Side-chain substitutions in a minibinder against an RTX toxin-activating lysine-acyltransferase

The target was an RTX toxin-activating lysine-acyltransferase from unclassified Alphaproteobacteria.

Target sequence: MAFSTRQTRRWGLRRGTTSLRRCAPMVRPLAKMTSFRVRRPGPEDSLDETLGLACRLAAATPYYCSLSFIEVESWLAHAARHERIAFAHDETDKPTAFVTWAHLAPDVVWRFQRWGRAWIHESEWNEGEALWIIDCASLHGRTLRAARAFRRSLFPGVPVAFMRWDRHTPQGRASLQP

Starting binder: QREMTFKDYKEGGKKLMKMFEQLEAMKASGASPEAIKKLQKKFDEEEKTFLPATIDYFKEDFKKNQ

Predicted complex (target, then binder):
Amino acid sequence: MAFSTRQTRRWGLRRGTTSLRRCAPMVRPLAKMTSFRVRRPGPEDSLDETLGLACRLAAATPYYCSLSFIEVESWLAHAARHERIAFAHDETDKPTAFVTWAHLAPDVVWRFQRWGRAWIHESEWNEGEALWIIDCASLHGRTLRAARAFRRSLFPGVPVAFMRWDRHTPQGRASLQP
Amino acid sequence: QREMTFKDYKEGGKKLMKMFEQLEAMKASGASPEAIKKLQKKFDEEEKTFLPATIDYFKEDFKKNQ
Repeated sequence: MAFSTRQTRRWGLRRGTTSLRRCAPMVRPLAKMTSFRVRRPGPEDSLDETLGLACRLAAATPYYCSLSFIEVESWLAHAARHERIAFAHDETDKPTAFVTWAHLAPDVVWRFQRWGRAWIHESEWNEGEALWIIDCASLHGRTLRAARAFRRSLFPGVPVAFMRWDRHTPQGRASLQP
Repeated sequence: QREMTFKDYKEGGKKLMKMFEQLEAMKASGASPEAIKKLQKKFDEEEKTFLPATIDYFKEDFKKNQ
């Protein structure tokens, strides 16, 4: 059981909307993705190359294009420096999605759920034992489906928590329900 | 007027979490409505101050770590 049913829904997670407004038509149908090959950066991939790829994929998705550069860069850079980032490639070996994660201590989890994503110091990225997906973006949309595919590849049999971002709420909102 | 340090950020976050846990425990144990309301007001006031200070802390931390 990932979360207490009373814990976080009442403390500021009820931001502007509980559902996505009509999605932009730029999202392509995902029925055509036939390969989801997960790759972690290797020793020959520089931090700048990894971060640049993550930023380009993020910029092409609805959730991230409305966020400030400092917000996006901070979250992605923390994950990349801690080697807590992975990419998915399609059958033509084109990168199409990424995921970041962290192992959070209880105080950080509480703060993250209460105030939404964001304000995780780099030193807190691997401080605890709670596995959380922090960011996930896919060029083909269906971010939750992509997050579950990443989870199956990276963390088989391990409980993983996730927050769903609402593009109309700067702090986002938790997607975990009681 | 002192700028928030990492220690201030960390301790303040833990303090707010502990107040939240105390509020939940008081509600579960049937503490007086007056006691619950008093602690809830204190929590809300401290959170209202702490959150903007935390945002400013992260903005300054980002500049220093460029």

All structures were modelled, and the binding outcomes drawn from them are predictions, not measurements.

The first round combined L51->F and Y57->N in the binder's second helix. L51 had rested against target W115, and Y57 against target H121, to which it was hydrogen-bonded. Predicted affinity was much lower. F51 additionally reached W119, but N57 kept no stable contact and the binder shifted. Losing the tyrosine may have loosened an anchor, although the larger F51 could also have contributed.

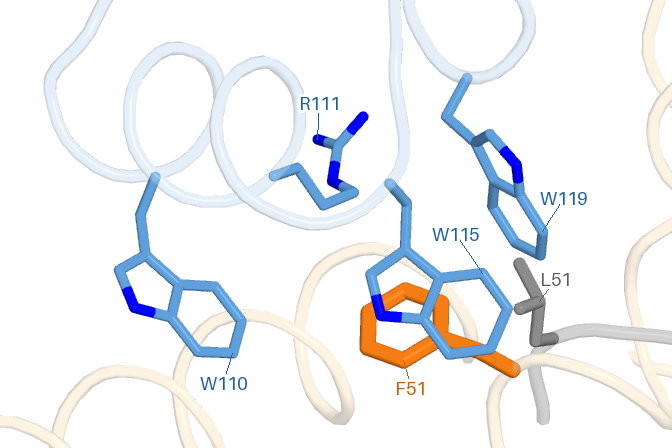
L51->F near target W110, R111, W115 and W119, with the old side chain gray, the new one orange and target residues blue. Throughout, dashed lines are the polar contacts of just the one model drawn; the discussion ignores those that don't recur across predictions.

Round two applied Y57->H alone, replacing the same partner of target H121. The variant underperformed the starting design in silico. H57 made no lasting contact, and the binder moved again. Since histidine and asparagine are both shorter than tyrosine, reach probably mattered here.

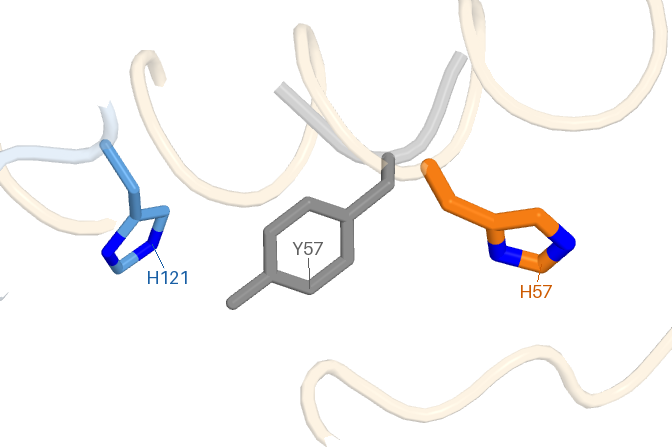
Y57->H beside target H121.

Round three paired F50->L and F62->Y in the second helix. F50 had lain against target W115, while F62 only grazed target I70, E73 and S74. The modelled interface improved, and this variant became the parent. L50 retained W115, while Y62 settled against that lightly touched patch and hydrogen-bonded to E73. The added hydroxyl plausibly secured the ring at a partly polar surface.

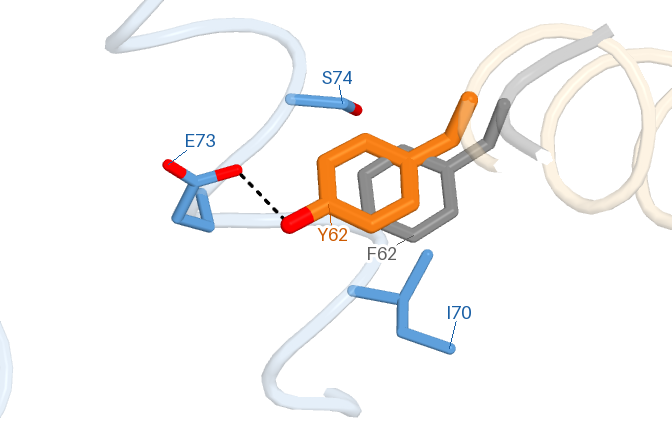
F62->Y with target I70, E73 and S74.

Round four introduced E47->L and D61->S in the same helix. E47 had formed a salt bridge with target R114 and both contacted and hydrogen-bonded to target W115; D61 had brushed target H121. The pair was expected to reduce affinity greatly. L47 kept only nonpolar contact with W115, while S61 remained marginal. The loss of E47's polar interactions was the likelier cause, though it was not tested separately.

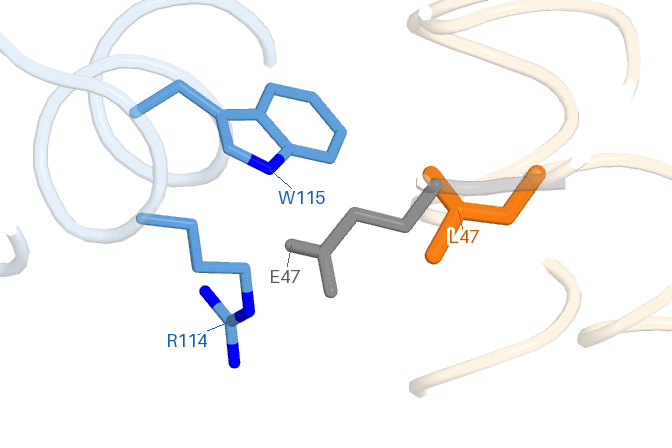
E47->L with target R114 and W115.

In round five, L50->F restored the original residue where leucine had touched target W115. Predicted affinity was essentially unchanged, and the parent was kept. Either hydrophobic side chain could meet W115, which pointed to F62->Y as the source of the earlier gain.

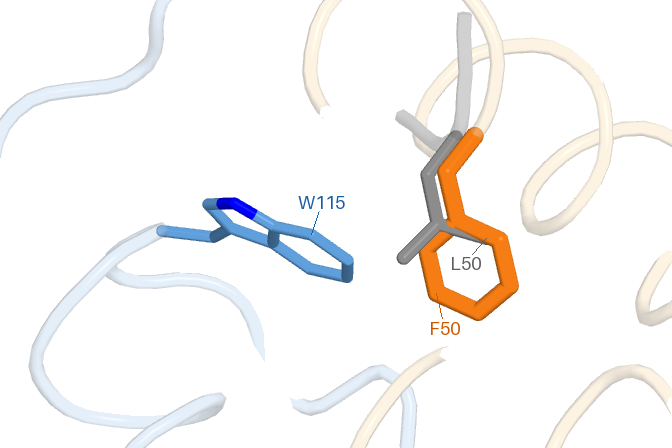
L50->F against target W115.

Round six made F58->L, at a second-helix position facing the target loop of W119, I120 and H121. The variant outperformed the parent in silico and replaced it. L58 retained the same partners, binder Y9 moved its backbone hydrogen bond from target W119 to H121, and binder K59 gained contact with target I70. The smaller side chain may have let its neighbours seat more closely.

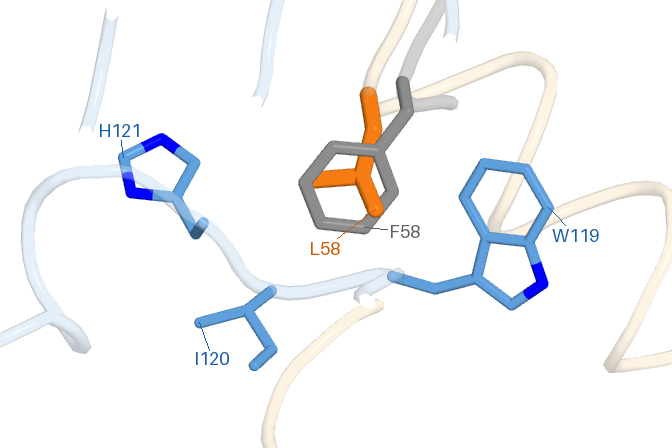
F58->L with target W119, I120 and H121.

Round seven combined L16->M in the first helix with F43->S in the second. L16 had touched target W110 and W115, and F43 target W110 and R114. Together they were predicted to weaken binding. M16 held only W110, and S43 had no persistent partner. Reduced coverage of the tryptophans was a reasonable explanation, but either substitution could have been responsible.

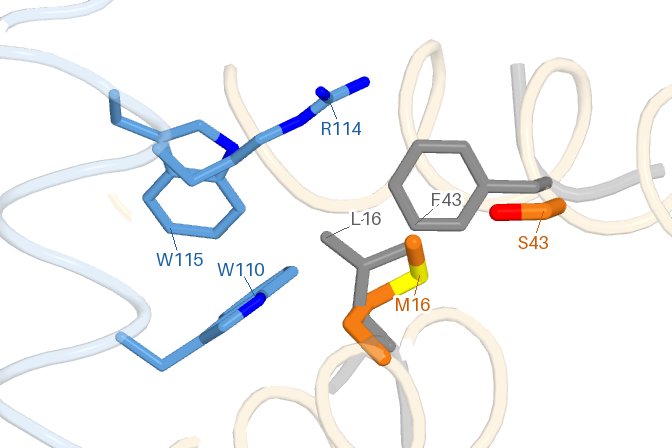
L16->M and F43->S near target W110, R114 and W115.

Round eight brought K59->E and Y62->R to the second helix. K59 had contacted target I70 and formed a salt bridge with target E71; Y62 had covered target I70, E73, S74 and A77. The modelled interface deteriorated sharply. E59 disengaged, perhaps repelled by E71, and R62 kept only S74. Despite its complementary charge, arginine did not pair with E73 and apparently could not replace the ring.

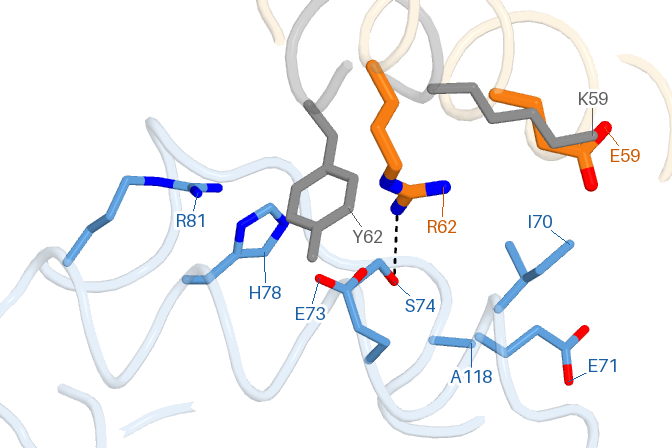
K59->E and Y62->R near target I70, E71, E73 and S74.

Round nine combined Y9->I in the first helix with Y62->V. Y9 had hydrogen-bonded to target R111, E124 and the H121 backbone, and Y62 to target E73. A large fall in affinity was predicted. I9 lost stable contact, V62 retained only I70 and S74, and binder K59 lost its salt bridge. These short aliphatic side chains offered neither the reach nor the hydroxyl of tyrosine, probably weakening separate parts of the interface at once.

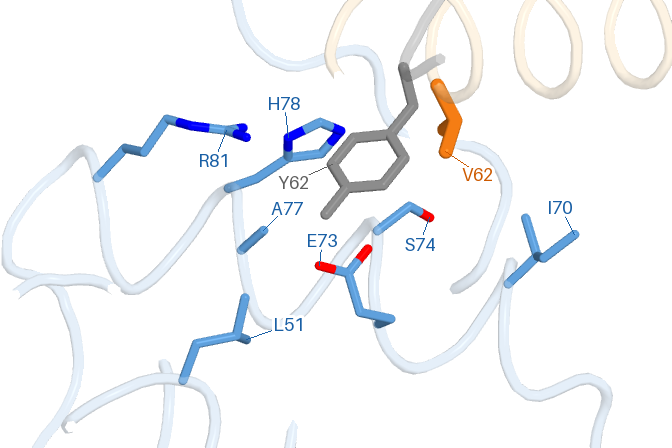
Y62->V near target I70, E73, S74 and A77.

Round ten tested F43->E alone, removing the ring that had met target W110 and R114. The variant matched the parent in silico and was not retained. E43 formed a salt bridge with R114, which may have compensated for the lost packing in a way serine could not.

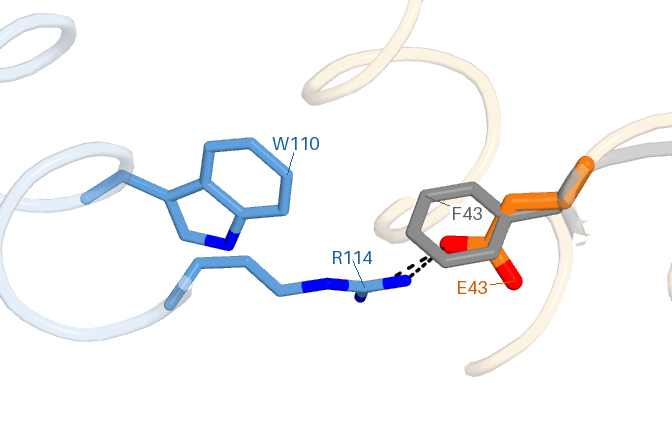
F43->E with target W110 and R114.

Round eleven paired K14->Y in the first helix with L51->M in the second. K14 had touched target D107, and L51 target W115 and W119. No appreciable change in affinity was expected, so the parent stood. Y14 scarcely reached D107, suggesting that this contact mattered little, while the similarly hydrophobic M51 preserved contact with the tryptophans.

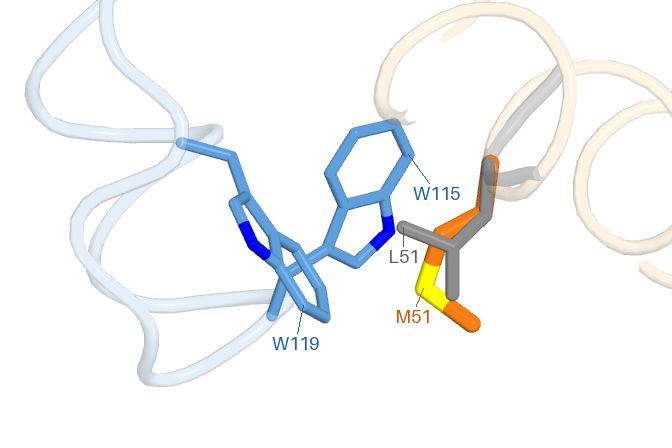
L51->M with target W115 and W119.

Round twelve placed Y9->F and M17->Q in the first helix. Y9 had supplied hydrogen bonds around target R111, H121 and E124, while M17 lay against target D107 and W110. Predicted affinity stayed level, and neither was adopted. F9 lost those bonds but rested against R111 and W119, and Q17 kept W110. Ring packing, with a new hydrogen bond from binder T54 to target W119, may have offset the missing hydroxyl.

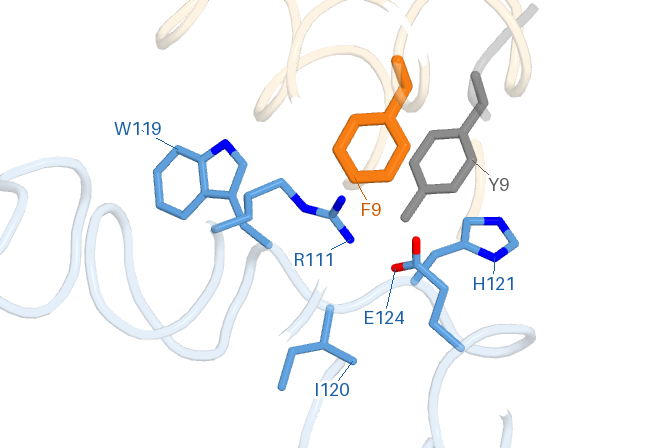
Y9->F near target R111, W119, H121 and E124.

Round thirteen removed a lysine from each helix through K10->N and K59->I. K10 had formed salt bridges with target D107, E124 and E127, and K59 with target E71. The modelled interface was comparable to that of the parent, which was kept. N10 made only fleeting contact, while I59 still lay against I70 and E71. The salt bridges seemed dispensable, perhaps because water competes well for surface charges.

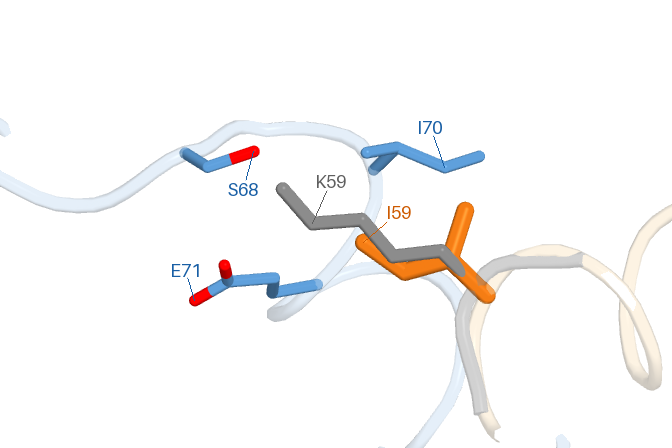
K59->I near target S68, I70 and E71.

Round fourteen introduced K59->P and D61->Q in the second helix. K59 had engaged target I70 and E71, and in this parent D61 hydrogen-bonded to target H121. These substitutions were predicted to weaken binding severely. Neither new residue held a contact, and the binder shifted. Proline, lacking a backbone amide hydrogen, probably disturbed the helix, although the lost D61 bond may have added to the effect.

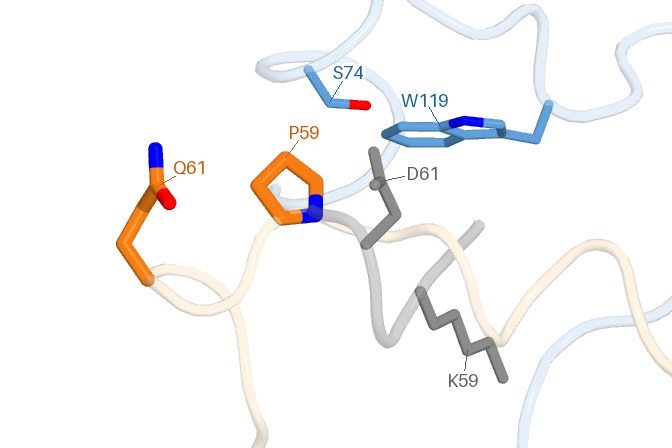
K59->P and D61->Q near target S74 and W119, with the old binder superposed on the new pose.

Round fifteen combined F20->W in the first helix with L51->E in the second. F20 had contacted target W110, and L51 target W115 and W119. The variant performed about as well as the parent in silico and was set aside. W20 extended to target R114, while E51 kept only W115, so a gain and a loss may have cancelled.

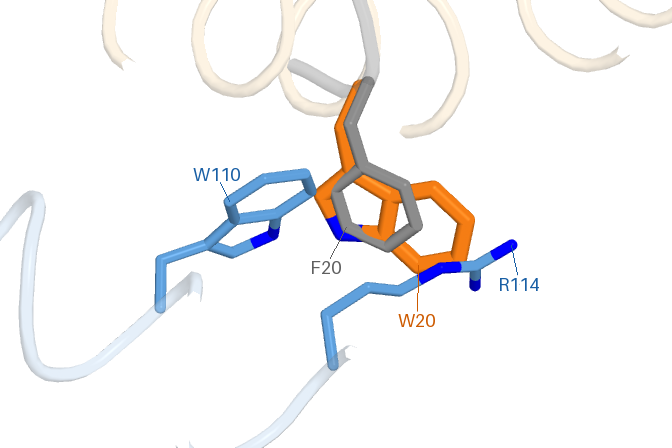
F20->W with target W110 and R114.

Round sixteen paired Y9->H with K63->V, near the end of the second helix. Y9 had linked target R111, H121 and E124, and K63 had touched target I70. Predicted affinity hardly moved, leaving the parent in place. H9 still hydrogen-bonded to R111 and E124, while V63 only skimmed I70. A polar ring thus appeared an adequate substitute at position 9.

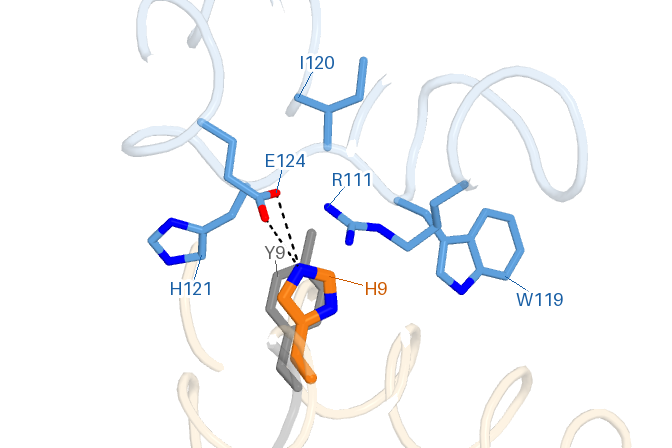
Y9->H near target R111, H121 and E124.

Round seventeen combined M17->Q, where methionine had met target D107 and W110, with L51->A, where leucine had met target W115 and W119. The pair was expected to leave affinity much the same and was not carried forward. Q17 retained W110 and A51 retained W115, suggesting that neither position needed a large hydrophobic residue.

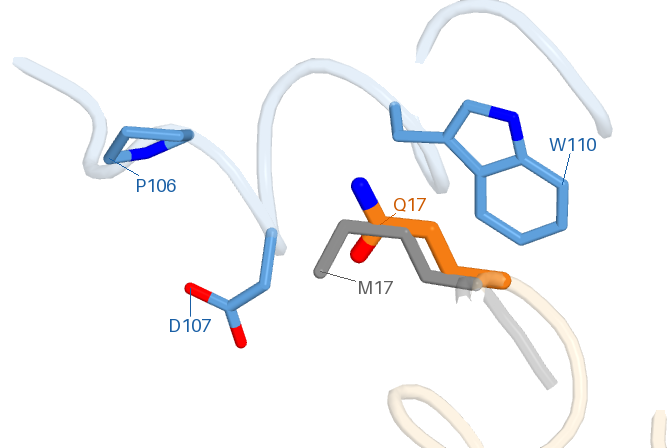
M17->Q near target P106, D107 and W110.

The best design was the product of round six, carrying F50->L, F58->L and F62->Y, and its predicted affinity was far higher than that of the starting binder.

Final binder: QREMTFKDYKEGGKKLMKMFEQLEAMKASGASPEAIKKLQKKFDEEEKTLLPATIDYLKEDYKKNQ

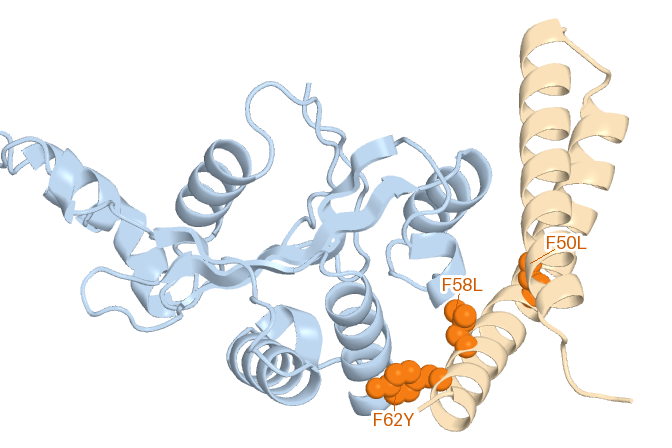
The final complex, with the target pale blue, the binder pale orange and side chains that differ from the start as orange spheres.

Overall, the predictions favored a second helix with tyrosine at 62 against target I70, E73, S74 and A77, leucine at 58 against the W119–H121 loop, and tyrosine at 57 beside H121. With less certainty, because the evidence came largely from paired substitutions, they favored glutamate at 47 for target R114 and W115, phenylalanine or glutamate at 43, and an aromatic ring at 9 near target R111 and E124. Binder L16 and F20 covered target W110, while positions 10, 14, 17, 50, 51 and 63 accepted alternatives. The modelling argued against shortening Y57 and, within the pairs tested, against removing the ring at 9 or 62, leucine at 47, serine at 43, and glutamate or proline at 59.